User: How can a small helical binder hold a site where exposed aromatic rings and prolines lie among acidic side chains? The target is GreA, a transcription elongation factor from Bacilli.

Target sequence: MVEKVYPMTLEGKEKLEQELEELKTIKRKEIVERIKIARSFGDLSENSEYESAKDEQAFVEGRITTLENMIRFAEIIDNDGVDQDEVSIGKTVTFQELPDGEEEEYTIVGSAEADPFSGKISNDSPIAQALIGKQLGDQVIIATPGGDMTVKITKVEAN

Starting minibinder: SRARRRAALENGPLIRFLAGWAKASGDPAAARREVAYFLMGGEPPPELEAEFEEDLREAEEELQ

Modelled complex:
Amino acid sequence: MVEKVYPMTLEGKEKLEQELEELKTIKRKEIVERIKIARSFGDLSENSEYESAKDEQAFVEGRITTLENMIRFAEIIDNDGVDQDEVSIGKTVTFQELPDGEEEEYTIVGSAEADPFSGKISNDSPIAQALIGKQLGDQVIIATPGGDMTVKITKVEAN
Amino acid sequence: SRARRRAALENGPLIRFLAGWAKASGDPAAARREVAYFLMGGEPPPELEAEFEEDLREAEEELQ
């Protein structure tokens, strides 16, 4: 497999490192104890707490592996020289659909931090790519799977 | 906790639009994969796939 690189801001990498530390030093231990307690109630095949704890264990171990890989292959990008009003990684962009749509905002982050339902879109995602390089006040056509959407960028701010 | 971090967040117009589009699709599973690509540039990490699908399903239910 070609070695994947994970672009991110320095702040983004620090957040991932903090999450990894919490998982390894706190969450892993907590879930081992939950499993131990759940096992004390007998028939494991019908024990919903045991099943729930095993599911969380799989999540924790998978997340640790993912974060270790992303941190190992992180590529730090900064915004030096990027105009204050230009959309780029590390910025929060606010836009509204024309002519009278509701405003909404997204923070553009590296792929390792992406969580669109928390307002964080990956810099390499199609939605972010439609916005990156645009300026405050620009009208932008976003090609979505459900059709084109014409928006106006109403705010750009650094995070 | 992870499940609660989204309890106070409202989905914006774009996600509501995409959820509505995917829900109305003749092949909703394929439409949801297109939404994932559009929002993330690819599939979520394997350990987060269930969370992504749950979030999208919740957005779809908000449209009822």

Advisor: It has to cover nonpolar patches without stranding polar groups away from water. All structures and binding outcomes here come from a prediction model, not from measurement. Each mutant is compared with the parent, the leading design at that point.

User: What happens with F to W at position 52 and D to I at 55, in binder helix 4?

Advisor: Predicted affinity falls. Both positions still touch target F117, W52 also reaches P116, and I55 removes a like-charge pairing with target D115. However, binder L14 loses target I127. Neither substitution can be blamed individually.

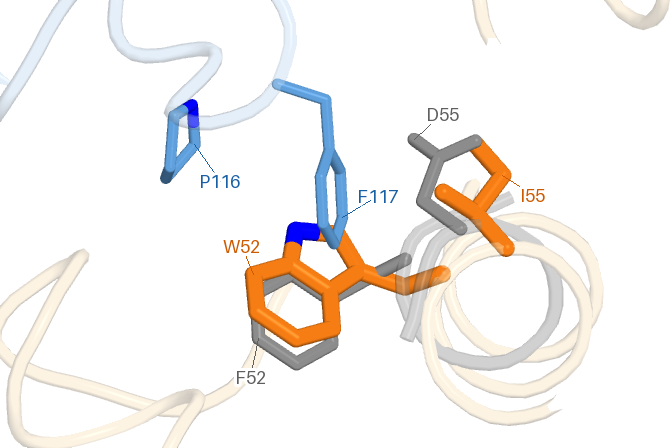
Positions 52 (F to W) and 55 (D to I) by target P116 and F117, with old side chains gray, new ones orange and target residues blue. Each close-up shows one of several predicted models, with close polar atoms joined by dashes; the text follows the consensus of the predictions, so the two can differ.

User: And L to E at position 18, in helix 2?

Advisor: Predicted binding is much weaker. L18 rests against target P145, whereas the mutant cannot be placed reliably. A carboxylate probably suits that nonpolar ring poorly.

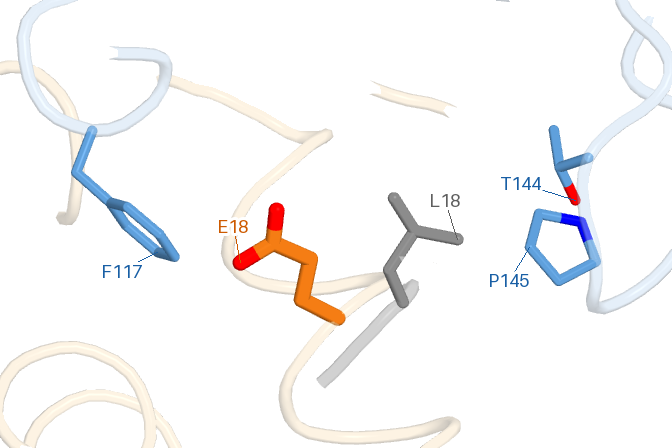
L to E at 18, overlaid on the parent's pose, near target F117, T144 and P145.

User: What about G to N at loop position 41, with D to Y at 55?

Advisor: The mutant comes out far behind in the prediction. In the parent, G41 grazes target D124, S125 and P126, and D55 meets F117. Either larger residue might crowd the interface, but the new pose is too uncertain to tell.

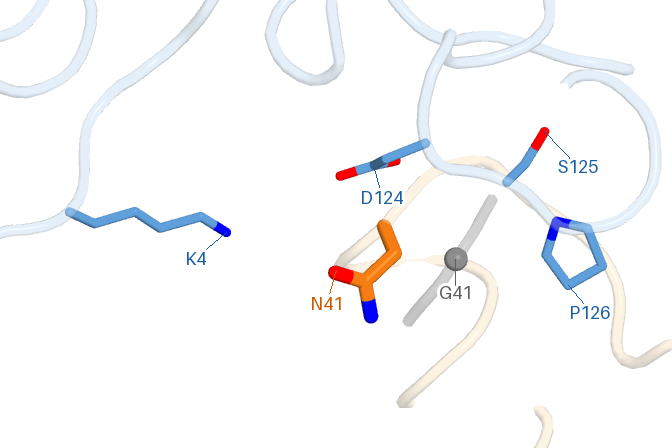
G to N at 41, overlaid on the parent's pose, near target K4, D124, S125 and P126.

User: How does W to Y at position 21 fare?

Advisor: Predicted affinity rises, and this mutant becomes the parent. Like the tryptophan, Y21 in helix 2 covers target P145 and G146. The smaller ring may fit this turn better, though the unchanged partners leave the gain unexplained.

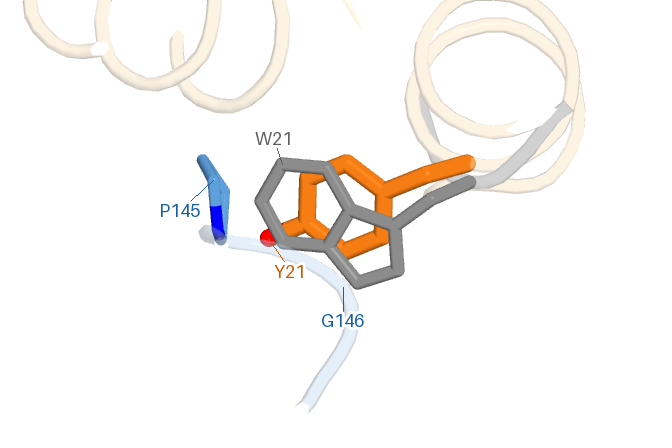
W to Y at 21 beside target P145 and G146.

User: Suppose S changes to W at position 1, and L to F at 18?

Advisor: That is predicted to be severely damaging. The binder's terminal S1 only brushes target K27, while L18 lies on P145. No dependable pose emerges for the mutant, and the two effects cannot be separated.

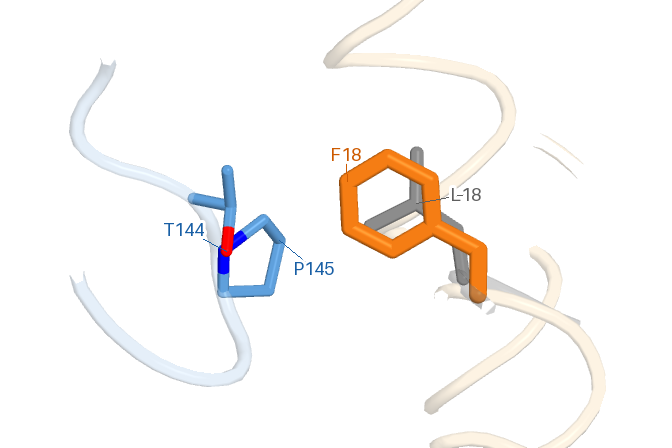
L to F at 18 beside target T144 and P145.

User: What about L to Y at position 18 alone?

Advisor: Predicted affinity falls sharply. Y18 gives up leucine's contact with target P145 and finds no lasting partner, although binder L39 gains a backbone hydrogen bond with target S122. Taken with the other mutants here, this suggests a need for a nonpolar side chain of modest size.

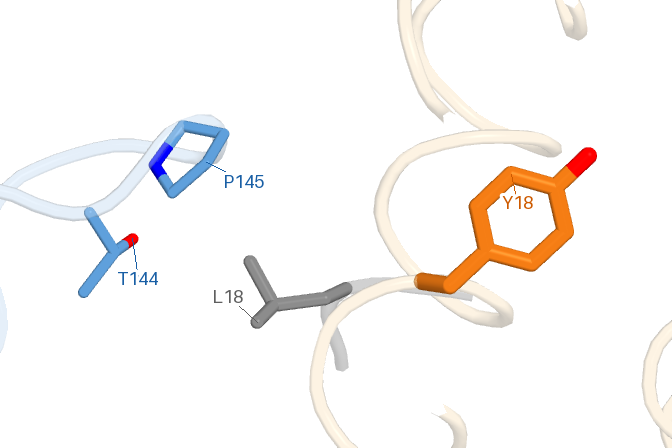
L to Y at 18 beside target T144 and P145.

User: And L to I at position 48 with L to M at 56, both in helix 4?

Advisor: Predicted binding is about the same, so the parent stays. L48 sits against target R63 and A112, whereas I48 merely skims A114. M56 keeps leucine's contact with F117. Binder L18 loses target P145 while L39 gains the S122 bond, so these shifts may offset each other.

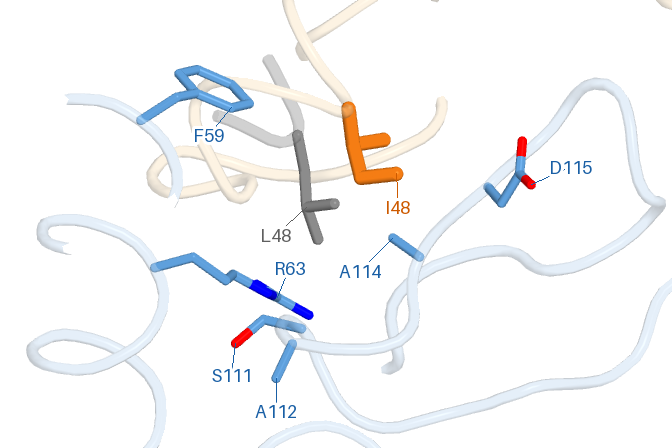
L to I at 48 among target F59, R63, S111, A112, A114 and D115.

User: What does I to T at position 15 do?

Advisor: Predicted binding is far weaker. T15, in helix 2, still touches target F117 and adds a hydrogen bond to Y106. That bond probably cannot repay putting a smaller, polar side chain between aromatic rings.

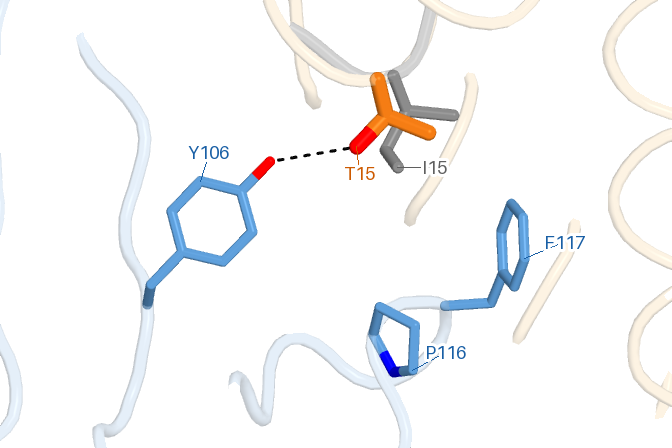
I to T at 15 beside target Y106, P116 and F117.

User: How about L to V at position 48?

Advisor: It is predicted to be tolerated, without displacing the parent. Valine trades leucine's packing against target R63 and A112 for glancing contact with R63 and A114. Binder E47 loses its salt bridge to R63 and M40 loses A114, while L39 gains the S122 bond. Close packing at 48 seems dispensable.

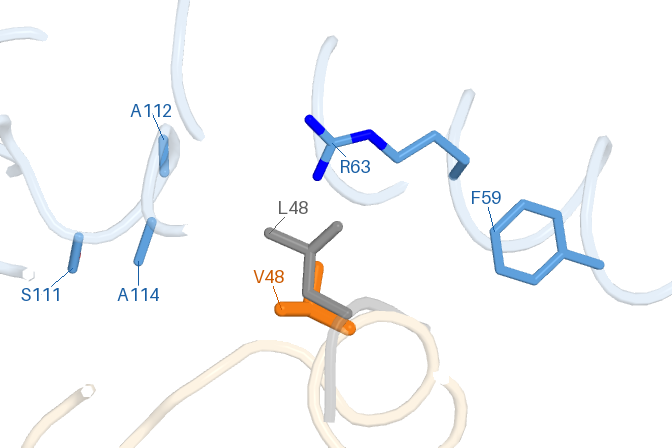
L to V at 48 among target F59, R63, S111, A112 and A114.

User: And Y to E at position 37, in helix 3?

Advisor: Predicted affinity hardly moves, and the parent stays. Tyrosine lies against target P126, which glutamate scarcely reaches, while binder L39 picks up target I127. The ring appears replaceable.

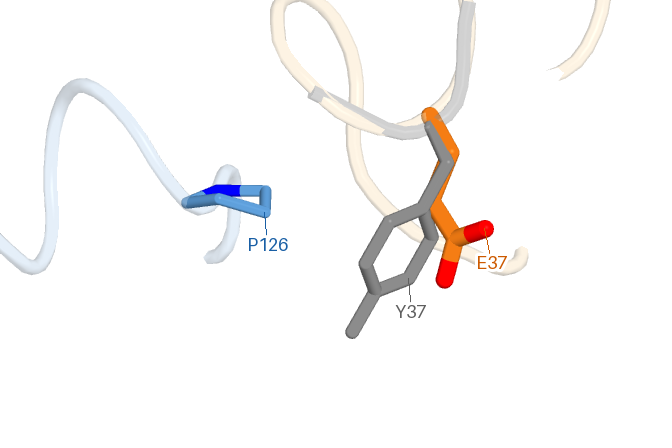
Y to E at 37 beside target P126.

User: What about E to F at loop position 43?

Advisor: This mutant comes out behind in the prediction. E43 forms a salt bridge with target K4, while F43 finds no consistent partner. Losing the charge pair is the likely cost, despite new backbone hydrogen bonds from binder L39 and M40 to the target.

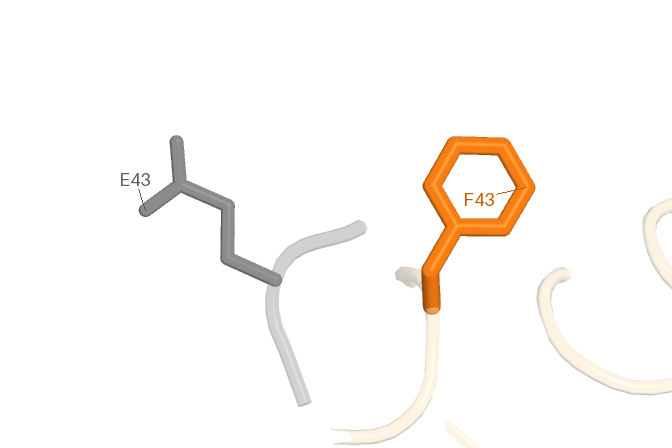
E to F at 43, with the parent overlaid on the new pose and no target residue close enough to draw.

User: And R to K at position 5, in helix 1?

Advisor: Predicted binding is essentially unchanged, leaving the parent in place. Arginine makes a salt bridge with target D115 and a hydrogen bond to S118, and lysine keeps neither. Those bonds may be worth little because water competes for them.

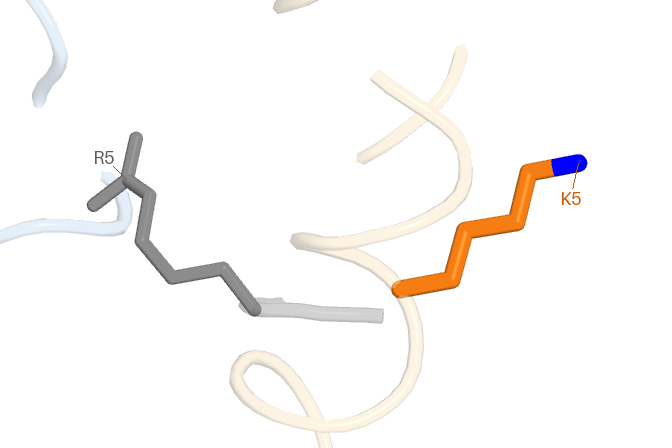
R to K at 5, with the parent overlaid on the new pose and no target residue near enough to show.

User: What follows from G to K at loop position 12, plus A to R at 50?

Advisor: The pair is predicted to be advantageous, and this mutant is the new parent. Where glycine only grazes target E104, K12 hydrogen-bonds to the E105 backbone and lies along Y106, which binder L14 lets go. Binder R4, R5 and A8 gain contact with target F117. Position 50, in helix 4, has no stable target contact before or after. K12 is the more visible explanation, but neither substitution is tested alone.

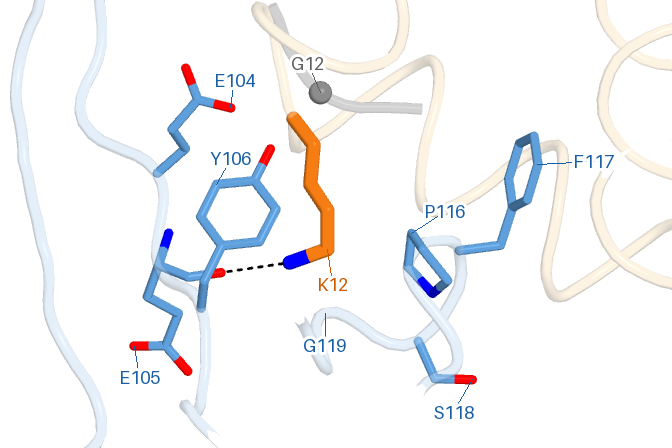
G to K at 12 near target E104, E105, Y106 and F117.

User: What about F to R at position 38 with L to F at 48?

Advisor: Predicted affinity falls steeply, and the pose becomes unreliable. In the parent, F38 of helix 3 nestles among target P126, I127, I142, T144 and P145, and L48 meets R63 and A112. Burying a charge at 38 is plausibly costly, but extra bulk at 48 could also contribute.

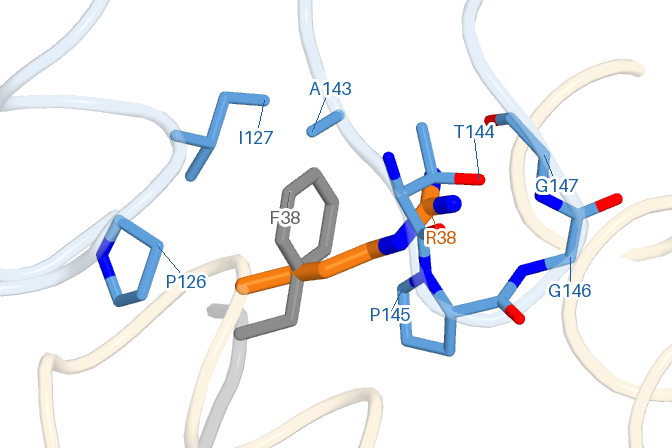
F to R at 38, overlaid on the parent's pose, near target P126, I127, T144 and P145.

User: And L to I at position 39 with P to Q at 45?

Advisor: Predicted binding is weaker. I39, in helix 3, keeps target P116, adds I121 and I127, and swaps a backbone bond with S122 for one with S125. In the loop, P45 touches target T66, M70 and S111, but Q45 retains only M70. Binder E47 also loses its R63 salt bridge. These losses may outweigh the gains, though either substitution could be responsible.

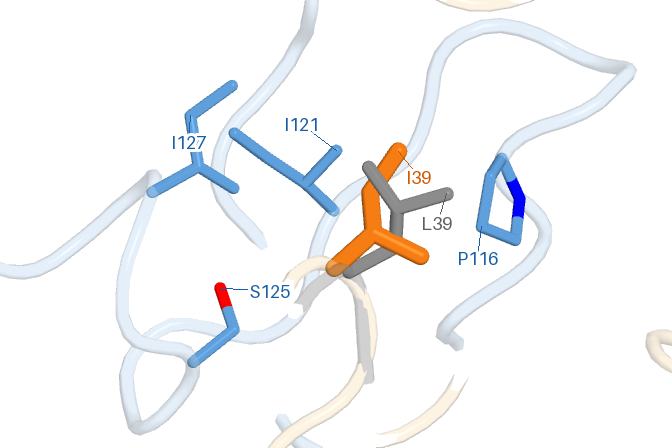
L to I at 39 beside target P116, I121, S125 and I127.

User: How does D to L at position 55 fare?

Advisor: It is predicted to be highly damaging. Both residues touch target F117, but binder I15 loses Y106, L39 loses its S122 bond and P45 loses T66. Every mutant replacing this aspartate with a more hydrophobic residue trails its parent, so it may help position the binder. The local contact does not explain why.

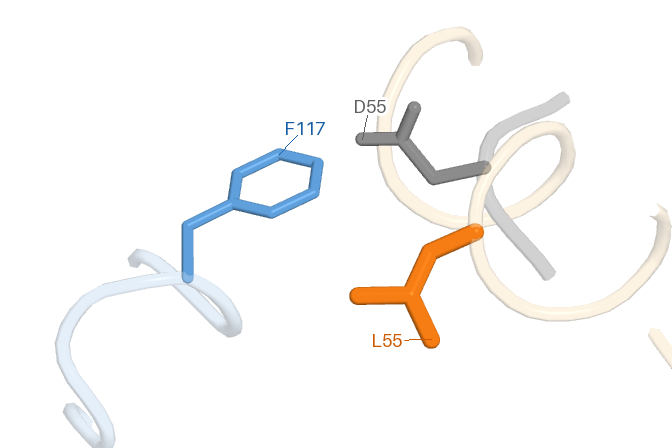
D to L at 55 by target F117, with the parent overlaid on the new pose.

User: And L to F at position 56?

Advisor: The prediction puts it about level, so the parent stays. Either side chain rests on target F117, although binder I15 loses Y106 in the mutant. There seems to be room for a ring, with no evident benefit.

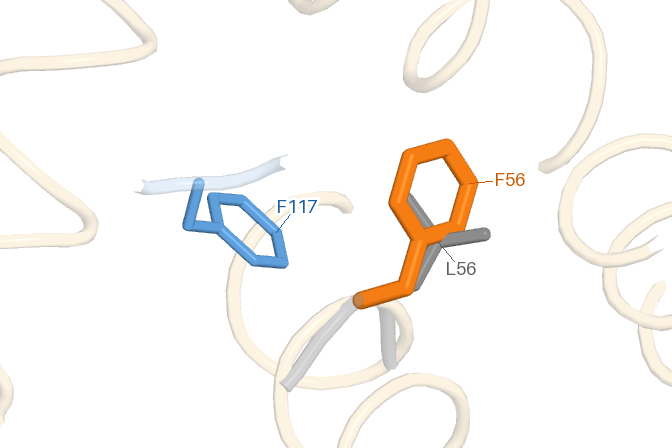
L to F at 56 beside target F117.

User: Which design leads overall, and what does this target want?

Advisor: The leader carries Y21, K12 and R50. It comes out far ahead of the start in the prediction, with a confidently modelled interface.

Final sequence: SRARRRAALENKPLIRFLAGYAKASGDPAAARREVAYFLMGGEPPPELEREFEEDLREAEEELQ

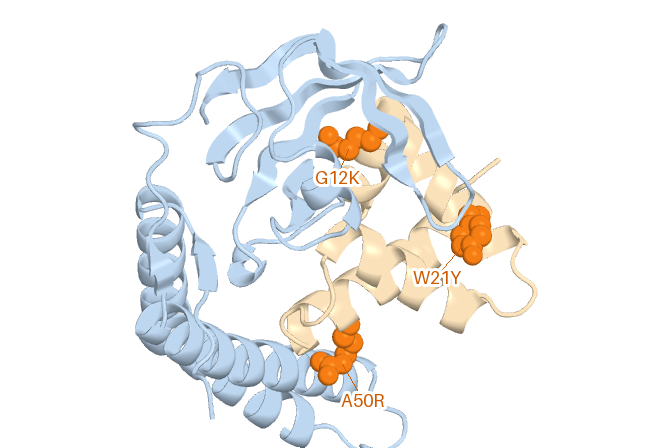
The final complex, with the target pale blue, the binder pale orange and side chains that differ from the start as orange spheres.

The predictions favor nonpolar cover for two target patches. Around target F117, binder I15 appears to need its hydrophobic bulk, and is joined by F52 and L56. Around target P145, the preference is leucine at binder position 18 and tyrosine over tryptophan at 21, with F38 filling the neighboring pocket.

Among the binder's polar residues, they favor E43 facing target K4, aspartate at 55, and K12 by the target's E105 backbone, this last supported only together with R50. Positions 5, 37, 48 and 56 accept some variation. They disfavor charge or aromatic bulk at 18, a small polar residue at 15, hydrophobic replacements at 43 or 55 and, less certainly, charge at 38.